# Reading an antibody interface on a cupin protein

The surface this antibody covers is mostly loops, with some strand and helix, and mixes charged side chains with small hydrophobic patches. It belongs to a cupin domain-containing protein from Dysgonomonas. Every complex here is modeled, and every binding outcome is predicted rather than measured.

Target sequence: MDKISSKPFFISNQEPVYTIDKGVTRQFIGYTNDLMTVKVMFEKGAIGYLHKHVHTQSAYIAAGKFEVMINGETKVLIAGDGFLAESNIEHGVVCLESGIIIDTFTPIRKDFYETIKE

Starting antibody Fv: VH: QVQLQQSGAELARPGASVKLSCKASGYDFEYYEMSWVKQRTGQGLEWIGENYAYNGVTYHNEKFRGKATLTADKSSSTAYVQLSSLTSEDSAVYFCAREKPGKGLKYWGQGTLVTVSA VL: DVLMTQTPLSLPVSLGDQASISCRSSQSHTNIFRKNILEWYLQKPGQSPKLLIYKLSNRASGVPDRFSGSGSGTDFTLKISRVEAEDLGVYYCFQPGPSTNTFGGGTKLEIK

Structure prediction before any mutation:
């Protein structure tokens, strides 16, 4: 198992922005093998489609307004709100007003990390 | 290089059980799901299920509930499928496959032939 | 349970022909949260399946641009613009997802 560690500081205007999907971009805030935190930027109408993963995900709405589905139940969340997606719980988001979600995963999202090498 | 090396052919009698292995190399085994796929001779592909070595969580195609048990051993980087209560319907080639995350089942083992005969 | 119906079951061609393979899902999108995605695989005789297309229309690494995928709703198509000998084999569609993960029945692409 390779040791993975990002640098200790995240300076948002200096870090790469990765396109994820239409109207969805990501920046890597920090990570090790044990966890990863990313900043995800959504345009109004952009969709984080339903998916699941082994990683436990804690999400914080830093800006904007989102309709969030967790295991079939939906709620509208605004800045200051958050959600928890435990291991393999299906979840997705629809961006209602342009915004930012801060996602932390444990363990590291290796699939996201692999996009950095490119 | 990602490689998936499957165990050798199995010959079994009806009612027995067999356990097939898929040894992974070239990646961090526990951080990626392993899928299993069945193919009867001259027939199509059937997705059996997937296992996450990190926390042991599995998902099964409902058709294979009770037939196939998916496990993994992190220390040996090996995924397993155990087939129970064998019948002639279980005679098939069984593949393991690993997803390249977000990009389908990119990596496949060579397949293991299981023959169930009286 | 999702069913993936492929047509035709067998598609005889001459080398250089255009080929088109259809896949239909029994499940349609019923809410805005679900993405319409599909994968295509090629299995040559005696070999493991090989990924060709993911997320409906993206070619996997190393797949020639003569392969293209498309579709909407429940209807999906794989096209091969100029069939080469290496393209012969059985093609499978696959709909991934938490409640789907189903292969189609296969379409054999073979020489006339």
């Amino acid at each position: 198992m390779d040791k993975i560690s990002s640098k200790p500081f995240f300076i948002s205007n200096q870090e790469p922005v990765y396109t994820i999907d239409k109207g969805v971009t990501r920046q890597f805030i920090g990570y090790t093998n044990d966890l990863m935190t990313v900043k995800v930027m959504f345009e109004k109408g952009a969709i984080g489609y339903l998916h699941k993963h082994v990683h436990t995900q804690s999400a914080y709405i830093a800006a904007g307004k989102f309709e969030v589905m967790i295991n079939g139940e939906t709620k509208v969340l605004i800045a200051g709100d958050g959600f928890l997606a435990e291991s393999n719980i299906e979840h997705g988001v629809v961006c209602l007003e342009s915004g930012i979600i801060i996602d932390t995963f444990t363990p590291i999202r290796k699939d996201f990390y692999e996009t950095i090498k490119e | 290089q990602v490689q998936l090396q499957q165990s050798g052919a199995e010959l079994a009698r009806p009612g027995a059980s067999v356990k097939l292995s898929c040894k992974a190399s070239g990646y961090d085994f526990e951080y990626y799901e392993m899928s299993w796929v069945k193919q009867r001779t001259g027939q199509g592909l059937e997705w059996i299920g997937e296992n996450y070595a990190y926390n042991g969580v599995t998902y099964h195609n409902e058709k294979f509930r009770g037939k196939a048990t998916l496990t993994a051993d992190k220390s040996s980087s090996t995924a397993y499928v155990q087939l129970s209560s064998l019948t002639s319907e279980d005679s098939a080639v069984y593949f393991c496959a690993r997803e390249k995350p977000g990009k389908g089942l990119k990596y496949w083992g060579q397949g293991t032939l299981v023959t169930v005969s009286a | 349970d999702v069913l993936m119906t492929q047509t035709p079951l067998s598609l005889p061609v001459s080398l250089g022909d255009q080929a088109s393979i259809s896949c239909r899902s029994s499940q349609s999108h019923t809410n805005i949260f679900r993405k319409n995605i599909l994968e295509w695989y090629l299995q040559k005789p005696g070999q493991s399946p090989k990924l060709l297309i993911y997320k409906l229309s993206n070619r996997a690494s190393g797949v020639p641009d003569r392969f293209s995928g498309s579709g909407s709703g429940t209807d999906f198509t794989l096209k091969i613009s100029r069939v080469e000998a290496e393209d012969l084999g059985v093609y499978y569609c696959f709909q991934p997802g938490p409640s789907t993960n189903t292969f189609g029945g296969g379409t054999k692409l073979e020489i006339k």

HC and LC mark the binder's heavy and light chains, each numbered sequentially. Each trial modifies the reference, the best design so far.

## 1. HC Tyr52 and Lys100

HC Tyr52, in CDR-H2, rests on target Val54; HC Lys100, in CDR-H3, has no steady contact. Would changing Tyr52 to Phe and Lys100 to Asn tighten or loosen the predicted grip?

Tighten it greatly, and this becomes the reference. Phe52 adds target Pro107, while Asn100 grazes target Asp111. HC Tyr54 and Tyr59 gain hydrogen bonds to target Asp34 and Ser87, respectively. Dropping the hydroxyl may suit the nonpolar patch, though either change could be responsible.

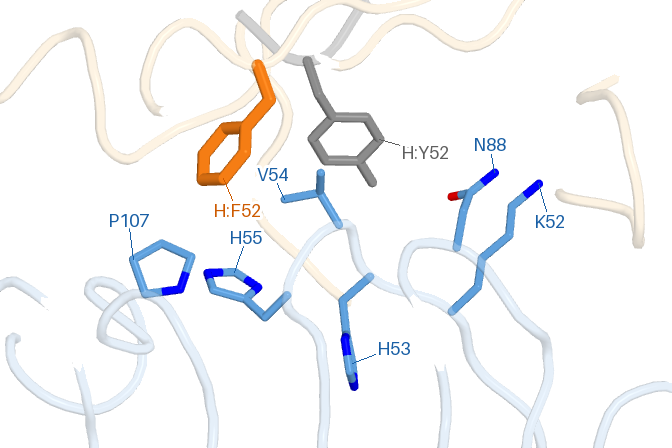
HC Tyr52 (gray) to Phe (orange), with target residues including Val54 and Pro107 in blue. Dashes in these pictures mark polar contacts in a single prediction; only those that persist from model to model count as bonds in the text.

## 2. HC Phe52 and LC Ile32

HC Phe52 covers target Val54 and Pro107; LC Ile32, in CDR-L1, meets target Ile47. With Phe52 to Asn and Ile32 to Met, would predicted binding be weaker?

Yes, much weaker. Met32 keeps its contact, but Asn52 trades Pro107 for hydrogen bonds to target Ser87 and Asn88. Those may be poor compensation for aromatic packing.

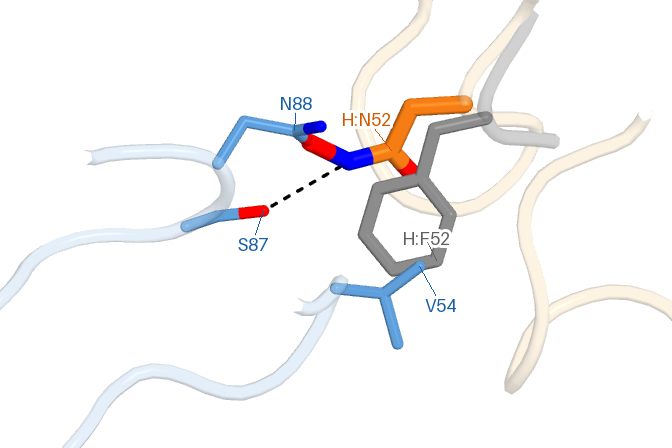
HC Phe52 to Asn near target Val54, Ser87 and Asn88, with the old binder overlaid on the new pose.

## 3. HC Asp28 and LC Phe33

HC Asp28, in CDR-H1, forms a salt bridge with target Lys110. LC Phe33 lies against target Leu50, Glu67, Met69 and Gly92 through Val94. Say we change Asp28 to Glu and Phe33 to Val: gain, loss or no real change?

A predicted loss. Glu28 keeps the bridge but approaches the like-charged target Asp2. Val33 retains a backbone hydrogen bond to Leu50 but loses most strand contacts. Repulsion or lost packing could explain it.

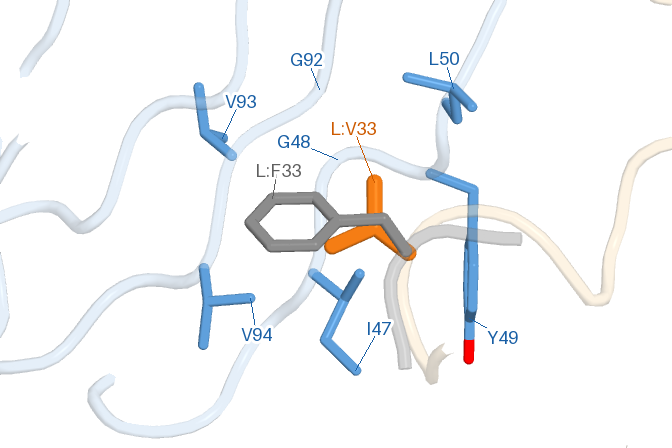
LC Phe33 to Val beside target Leu50, Gly92 and Val94.

## 4. HC Tyr32 and LC Arg34

HC Tyr32 leans on target Lys110; LC Arg34 touches target Leu50 and pairs with target Glu90. Would Tyr32 to Gln and Arg34 to Trp tighten or loosen the modeled grip?

Loosen it sharply. Gln32 only skims Lys110, and Trp34 just brushes target Tyr49. Giving up both ring packing and a salt bridge is the likely cost.

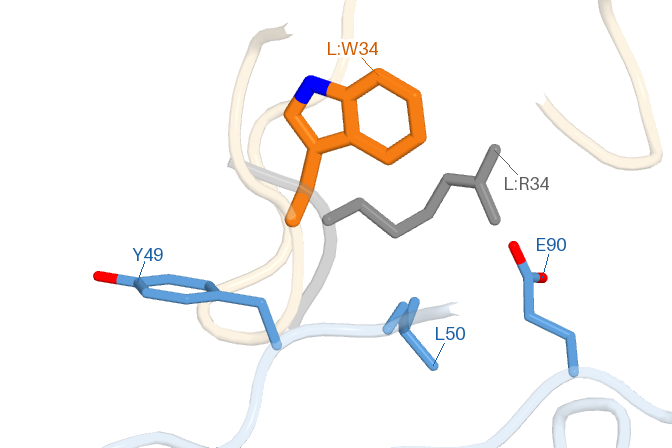
LC Arg34 to Trp near target Tyr49, Leu50 and Glu90.

## 5. HC Asn100 and Pro101

HC Pro101 sits against target Asp111, which HC Asn100 grazes. Would a variant with Asn100 to Asp and Pro101 to Leu be expected to bind less well?

Yes, less well. Leu101 also reaches target Lys110 and Glu114, but Asp100 has no stable partner and HC Tyr59 loses target Ser87. An added acid may be unwelcome near this helix's carboxylates.

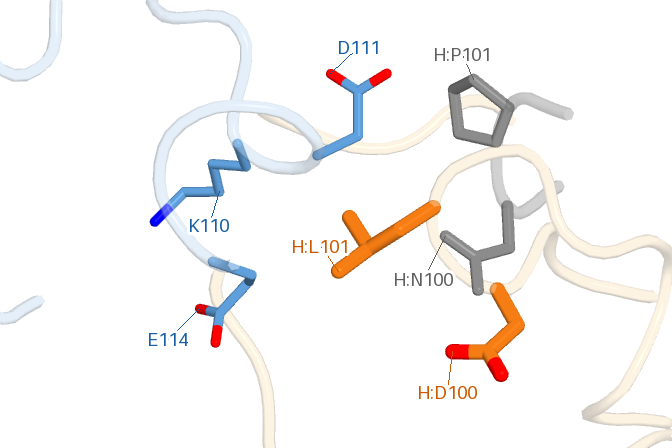
HC Pro101 to Leu and Asn100 to Asp near target Lys110, Asp111 and Glu114, with the old binder overlaid on the new pose.

## 6. HC Tyr32 and LC Arg34

Suppose we change HC Tyr32 to Glu, beside target Lys110, and LC Arg34 to Ile, beside target Leu50 and Glu90. Does predicted binding rise, fall or hold?

It falls steeply. The variant cannot be placed reliably, so its contacts are unknown, although isoleucine cannot replace a salt bridge.

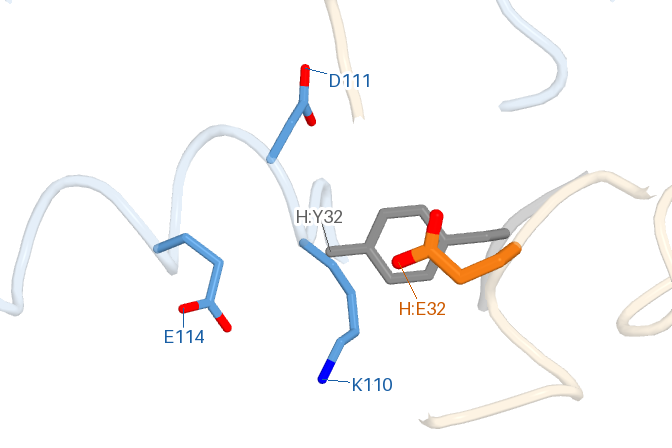
HC Tyr32 to Glu with target Lys110, Asp111 and Glu114.

## 7. LC Gly97 and Pro98

In CDR-L3, the LC Gly97 backbone hydrogen-bonds to target Lys52, and LC Pro98 touches target Glu90. Would Gly97 to Arg and Pro98 to Ser tighten or loosen the predicted grip?

Neither, likely, and the reference stays. Arg97 makes no lasting contact, but the Ser98 backbone takes over the bond to Lys52, perhaps evening things out.

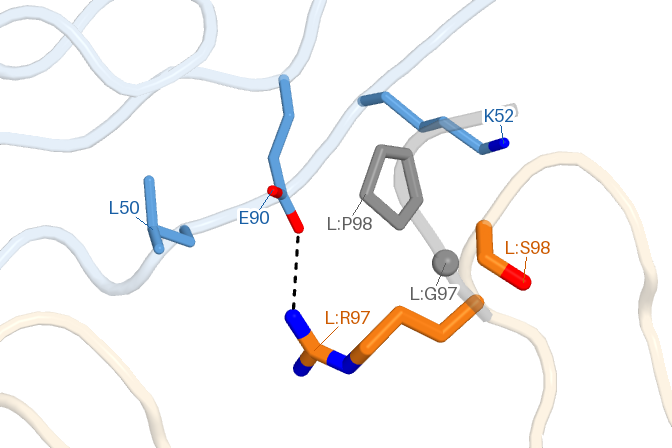
LC Pro98 to Ser and Gly97 to Arg near target Lys52 and Glu90.

## 8. HC Tyr31 and LC Asn101

HC Tyr31 nestles among target Met1, Asn33, Pro107, Ile108 and Lys110; LC Asn101 hydrogen-bonds to target Lys52. Would Tyr31 to Val and Asn101 to Val weaken modeled binding?

Yes, severely, and no dependable pose emerges. Valine probably cannot span the tyrosine's site, and its side chain cannot hydrogen-bond as asparagine's does.

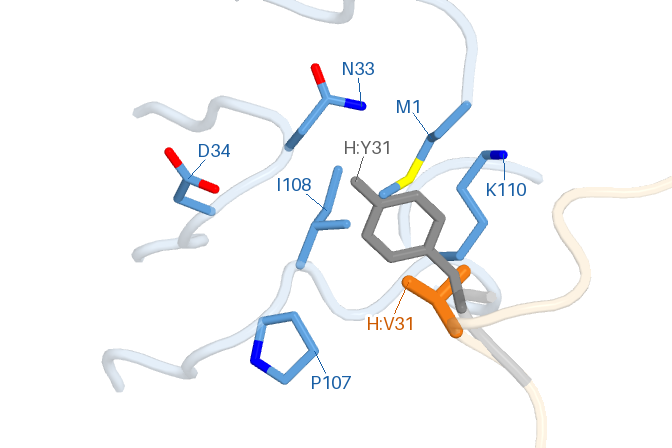
HC Tyr31 to Val among target Met1, Asn33, Pro107 and Lys110.

## 9. HC Phe52 and LC Pro98

Say we return HC Phe52 to Tyr, over target Val54 and Pro107, and change LC Pro98 to Arg, against target Glu90. Gain, loss or no real change?

A large predicted loss. Tyr52 keeps both contacts, while Arg98 hardly reaches Glu90. The contacts do not explain so large a drop.

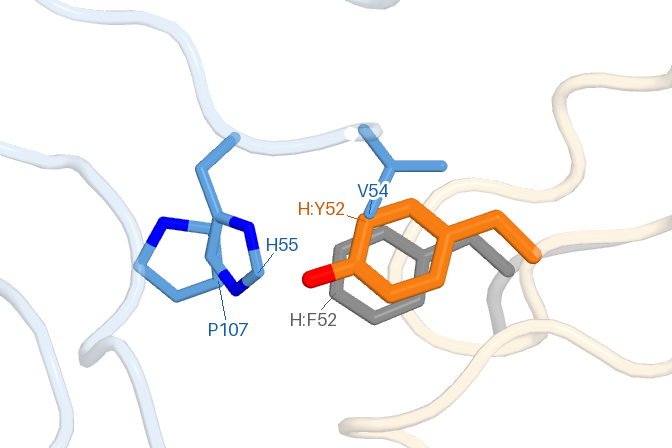
HC Phe52 to Tyr beside target Val54, His55 and Pro107.

## 10. HC Tyr54 and LC Asn101

HC Tyr54 hydrogen-bonds to target Asp34 and rests on target Pro107; LC Asn101 bonds to target Lys52. Would Tyr54 to Ser and Asn101 to His tighten or loosen the computed grip?

Loosen it greatly, leaving the pose uncertain. Serine is probably too short for tyrosine's two jobs, though His101 may contribute.

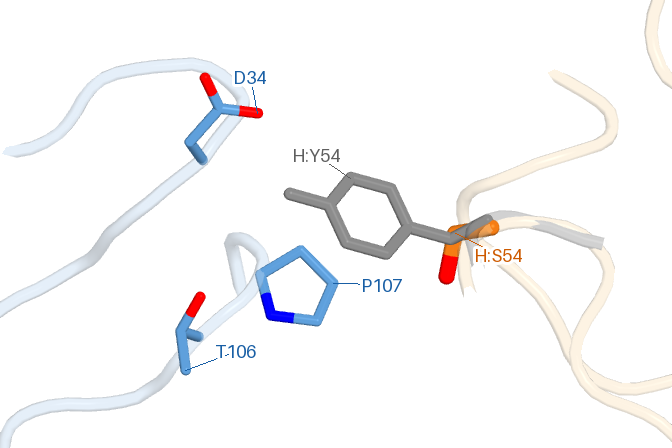
HC Tyr54 to Ser near target Asp34 and Pro107, with the variant overlaid on the earlier pose.

## 11. HC Tyr32 and LC Gly97

HC Tyr32 contacts target Lys110, and the LC Gly97 backbone holds target Lys52. Would Tyr32 to Ser with Gly97 to Phe be predicted to bind less well?

Yes, far less well. Without a trustworthy pose, lost ring packing and crowding in CDR-L3 are only guesses.

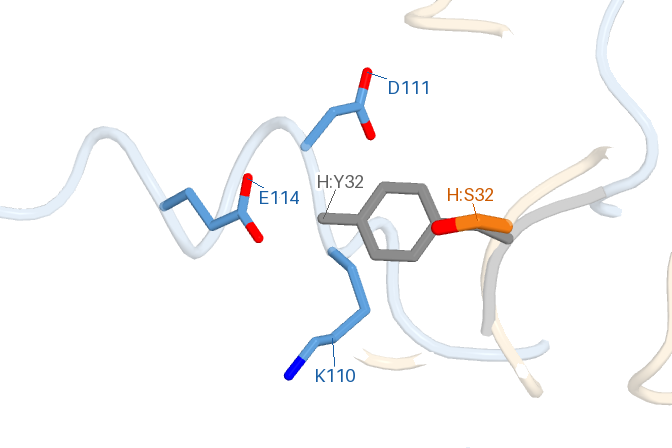
HC Tyr32 to Ser with target Lys110, Asp111 and Glu114.

## 12. HC Asn100 and LC Gly97

Suppose we change HC Asn100 to Arg, where it grazes target Asp111, and LC Gly97 to Asp, where it bonds to target Lys52. Gain, loss or neither?

A predicted loss. Arg100 finds no steady partner, and Asp97 lands near target Glu90, which probably repels it.

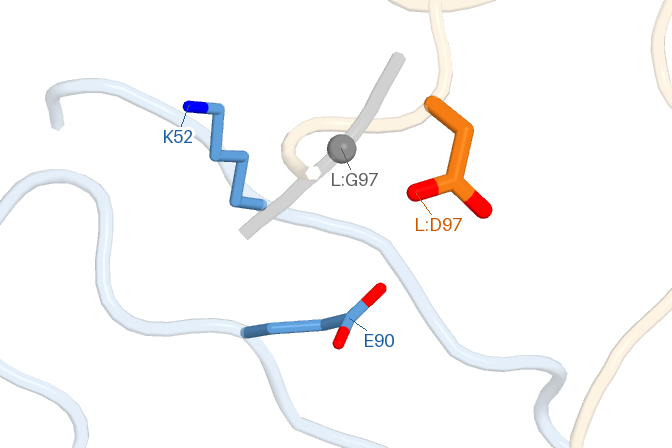
LC Gly97 to Asp near target Lys52 and Glu90.

## 13. HC Tyr32 and LC Asn101

HC Tyr32 lies along target Lys110; LC Asn101 hydrogen-bonds to target Lys52. Would Tyr32 to Asn and Asn101 to Trp tighten or loosen the predicted grip?

Loosen it. Asn32 scarcely meets Lys110, and Trp101 presses on Lys52 without the hydrogen bond. New HC contacts with target Val54 apparently fail to compensate.

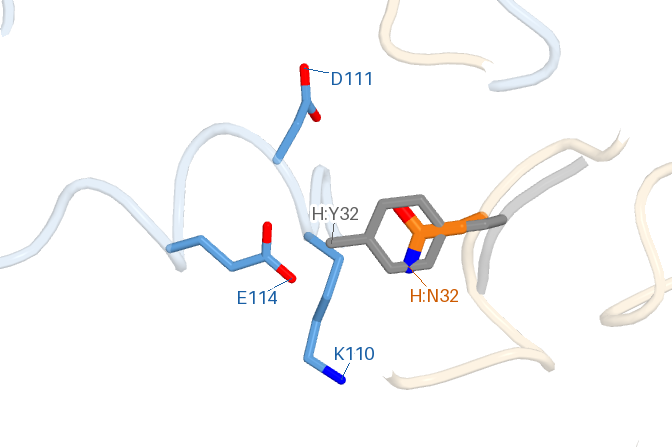
HC Tyr32 to Asn with target Lys110, Asp111 and Glu114.

## 14. LC Lys35 and Ser99

LC Lys35 rests on target Tyr49; LC Ser99 has no consistent contact. Would Lys35 to Arg with Ser99 to Thr bind less well than the reference?

No, it is predicted to bind better, and both changes carry forward. Arg35 still meets Tyr49, and Thr99 remains unengaged. Arginine's flat guanidinium may suit the ring, but the contacts do not settle it.

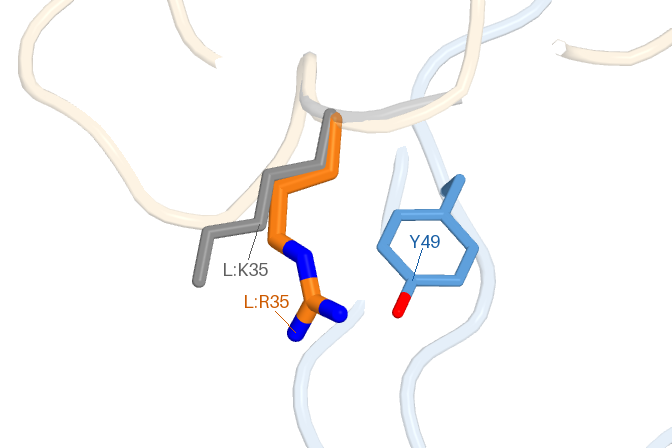
LC Lys35 to Arg beside target Tyr49.

## 15. HC Phe52 and LC Arg35

Say we change HC Phe52 to Thr, over target Val54 and Pro107, and return LC Arg35 to Lys, against target Tyr49. Gain, loss or no real change?

A large predicted loss. Thr52 keeps only Val54, Lys35 leaves Tyr49, and HC Tyr31 and Tyr32 shed contacts. As in trial 2, removing the ring may unsettle its neighbors.

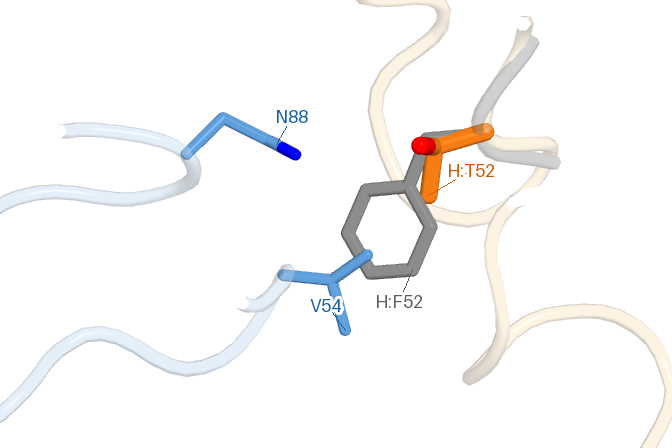
HC Phe52 to Thr near target Val54 and Asn88, with the old binder overlaid on the new pose.

## 16. HC Tyr59 and LC Asn36

HC Tyr59 hydrogen-bonds to target Ser87 and touches target Asn88; LC Asn36 meets target Tyr49. Would Tyr59 to Gln and Asn36 to Asp tighten or loosen the modeled grip?

Probably neither, so the reference stands. Gln59 swaps Ser87 for target Lys52, Asp36 disengages, and LC Arg35 gains a salt bridge to target Asp21. The exchanges may cancel.

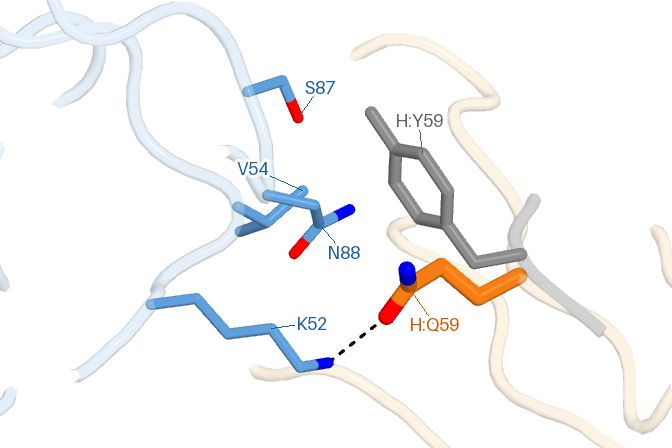
HC Tyr59 to Gln among target Lys52, Ser87 and Asn88.

## 17. LC Thr30 and Ile37

In CDR-L1, LC Thr30 has no steady contact, while LC Ile37 sits against target Leu50. Would Thr30 to Arg and Ile37 to Val weaken predicted binding?

No, they strengthen it, and both are kept. Arg30 only brushes target Gly72, and Val37 barely reaches Leu50. However, LC Asn31 gains target Met69 and LC Arg34 bridges to target Glu67, while LC Phe33 loses packing. The benefit may come from the loop resettling.

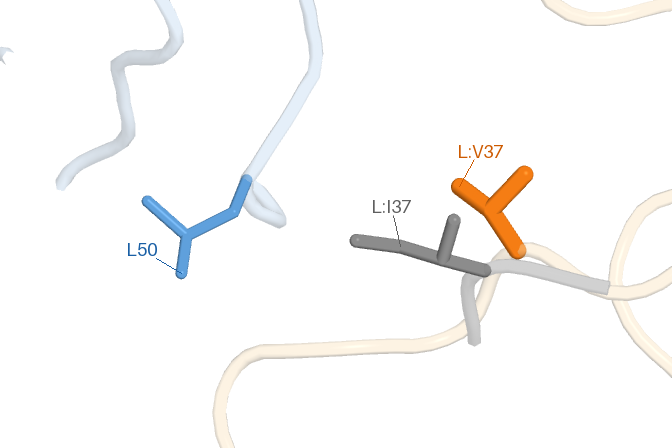
LC Ile37 to Val beside target Leu50.

## What the predictions favor

The best design comes from trial 17 and is predicted to bind far better than the start. It carries HC Tyr52 to Phe and Lys100 to Asn, plus LC Thr30 to Arg, Lys35 to Arg, Ile37 to Val and Ser99 to Thr.

Final sequence: VH: QVQLQQSGAELARPGASVKLSCKASGYDFEYYEMSWVKQRTGQGLEWIGENFAYNGVTYHNEKFRGKATLTADKSSSTAYVQLSSLTSEDSAVYFCARENPGKGLKYWGQGTLVTVSA VL: DVLMTQTPLSLPVSLGDQASISCRSSQSHRNIFRRNVLEWYLQKPGQSPKLLIYKLSNRASGVPDRFSGSGSGTDFTLKISRVEAEDLGVYYCFQPGPTTNTFGGGTKLEIK

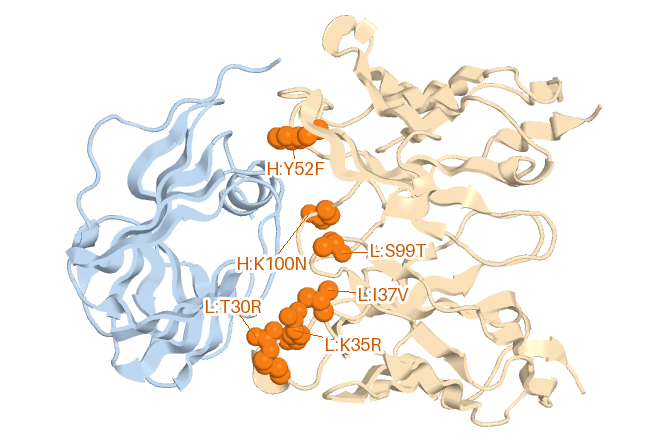
The final complex, with the target pale blue, the binder pale orange and changed side chains as orange spheres.

Because changes came in pairs, preferences at single positions are inferences. On HC, the predictions favor aromatics: Tyr31 and Tyr32 around target Lys110, Phe52 over target Val54 and Pro107, and Tyr54 reaching target Asp34. HC Asp28 supplies an acid for Lys110.

On LC, they favor arginines facing acids: in the final model, Arg34 pairs with target Glu67 and Arg35 with target Glu90, both lying against target Leu50. LC Asn101 and the CDR-L3 backbone offer hydrogen bonds to target Lys52.

The predictions argue against shrinking those HC rings, putting hydrophobic residues at LC 34 or 101, and bringing acids close to target Glu90.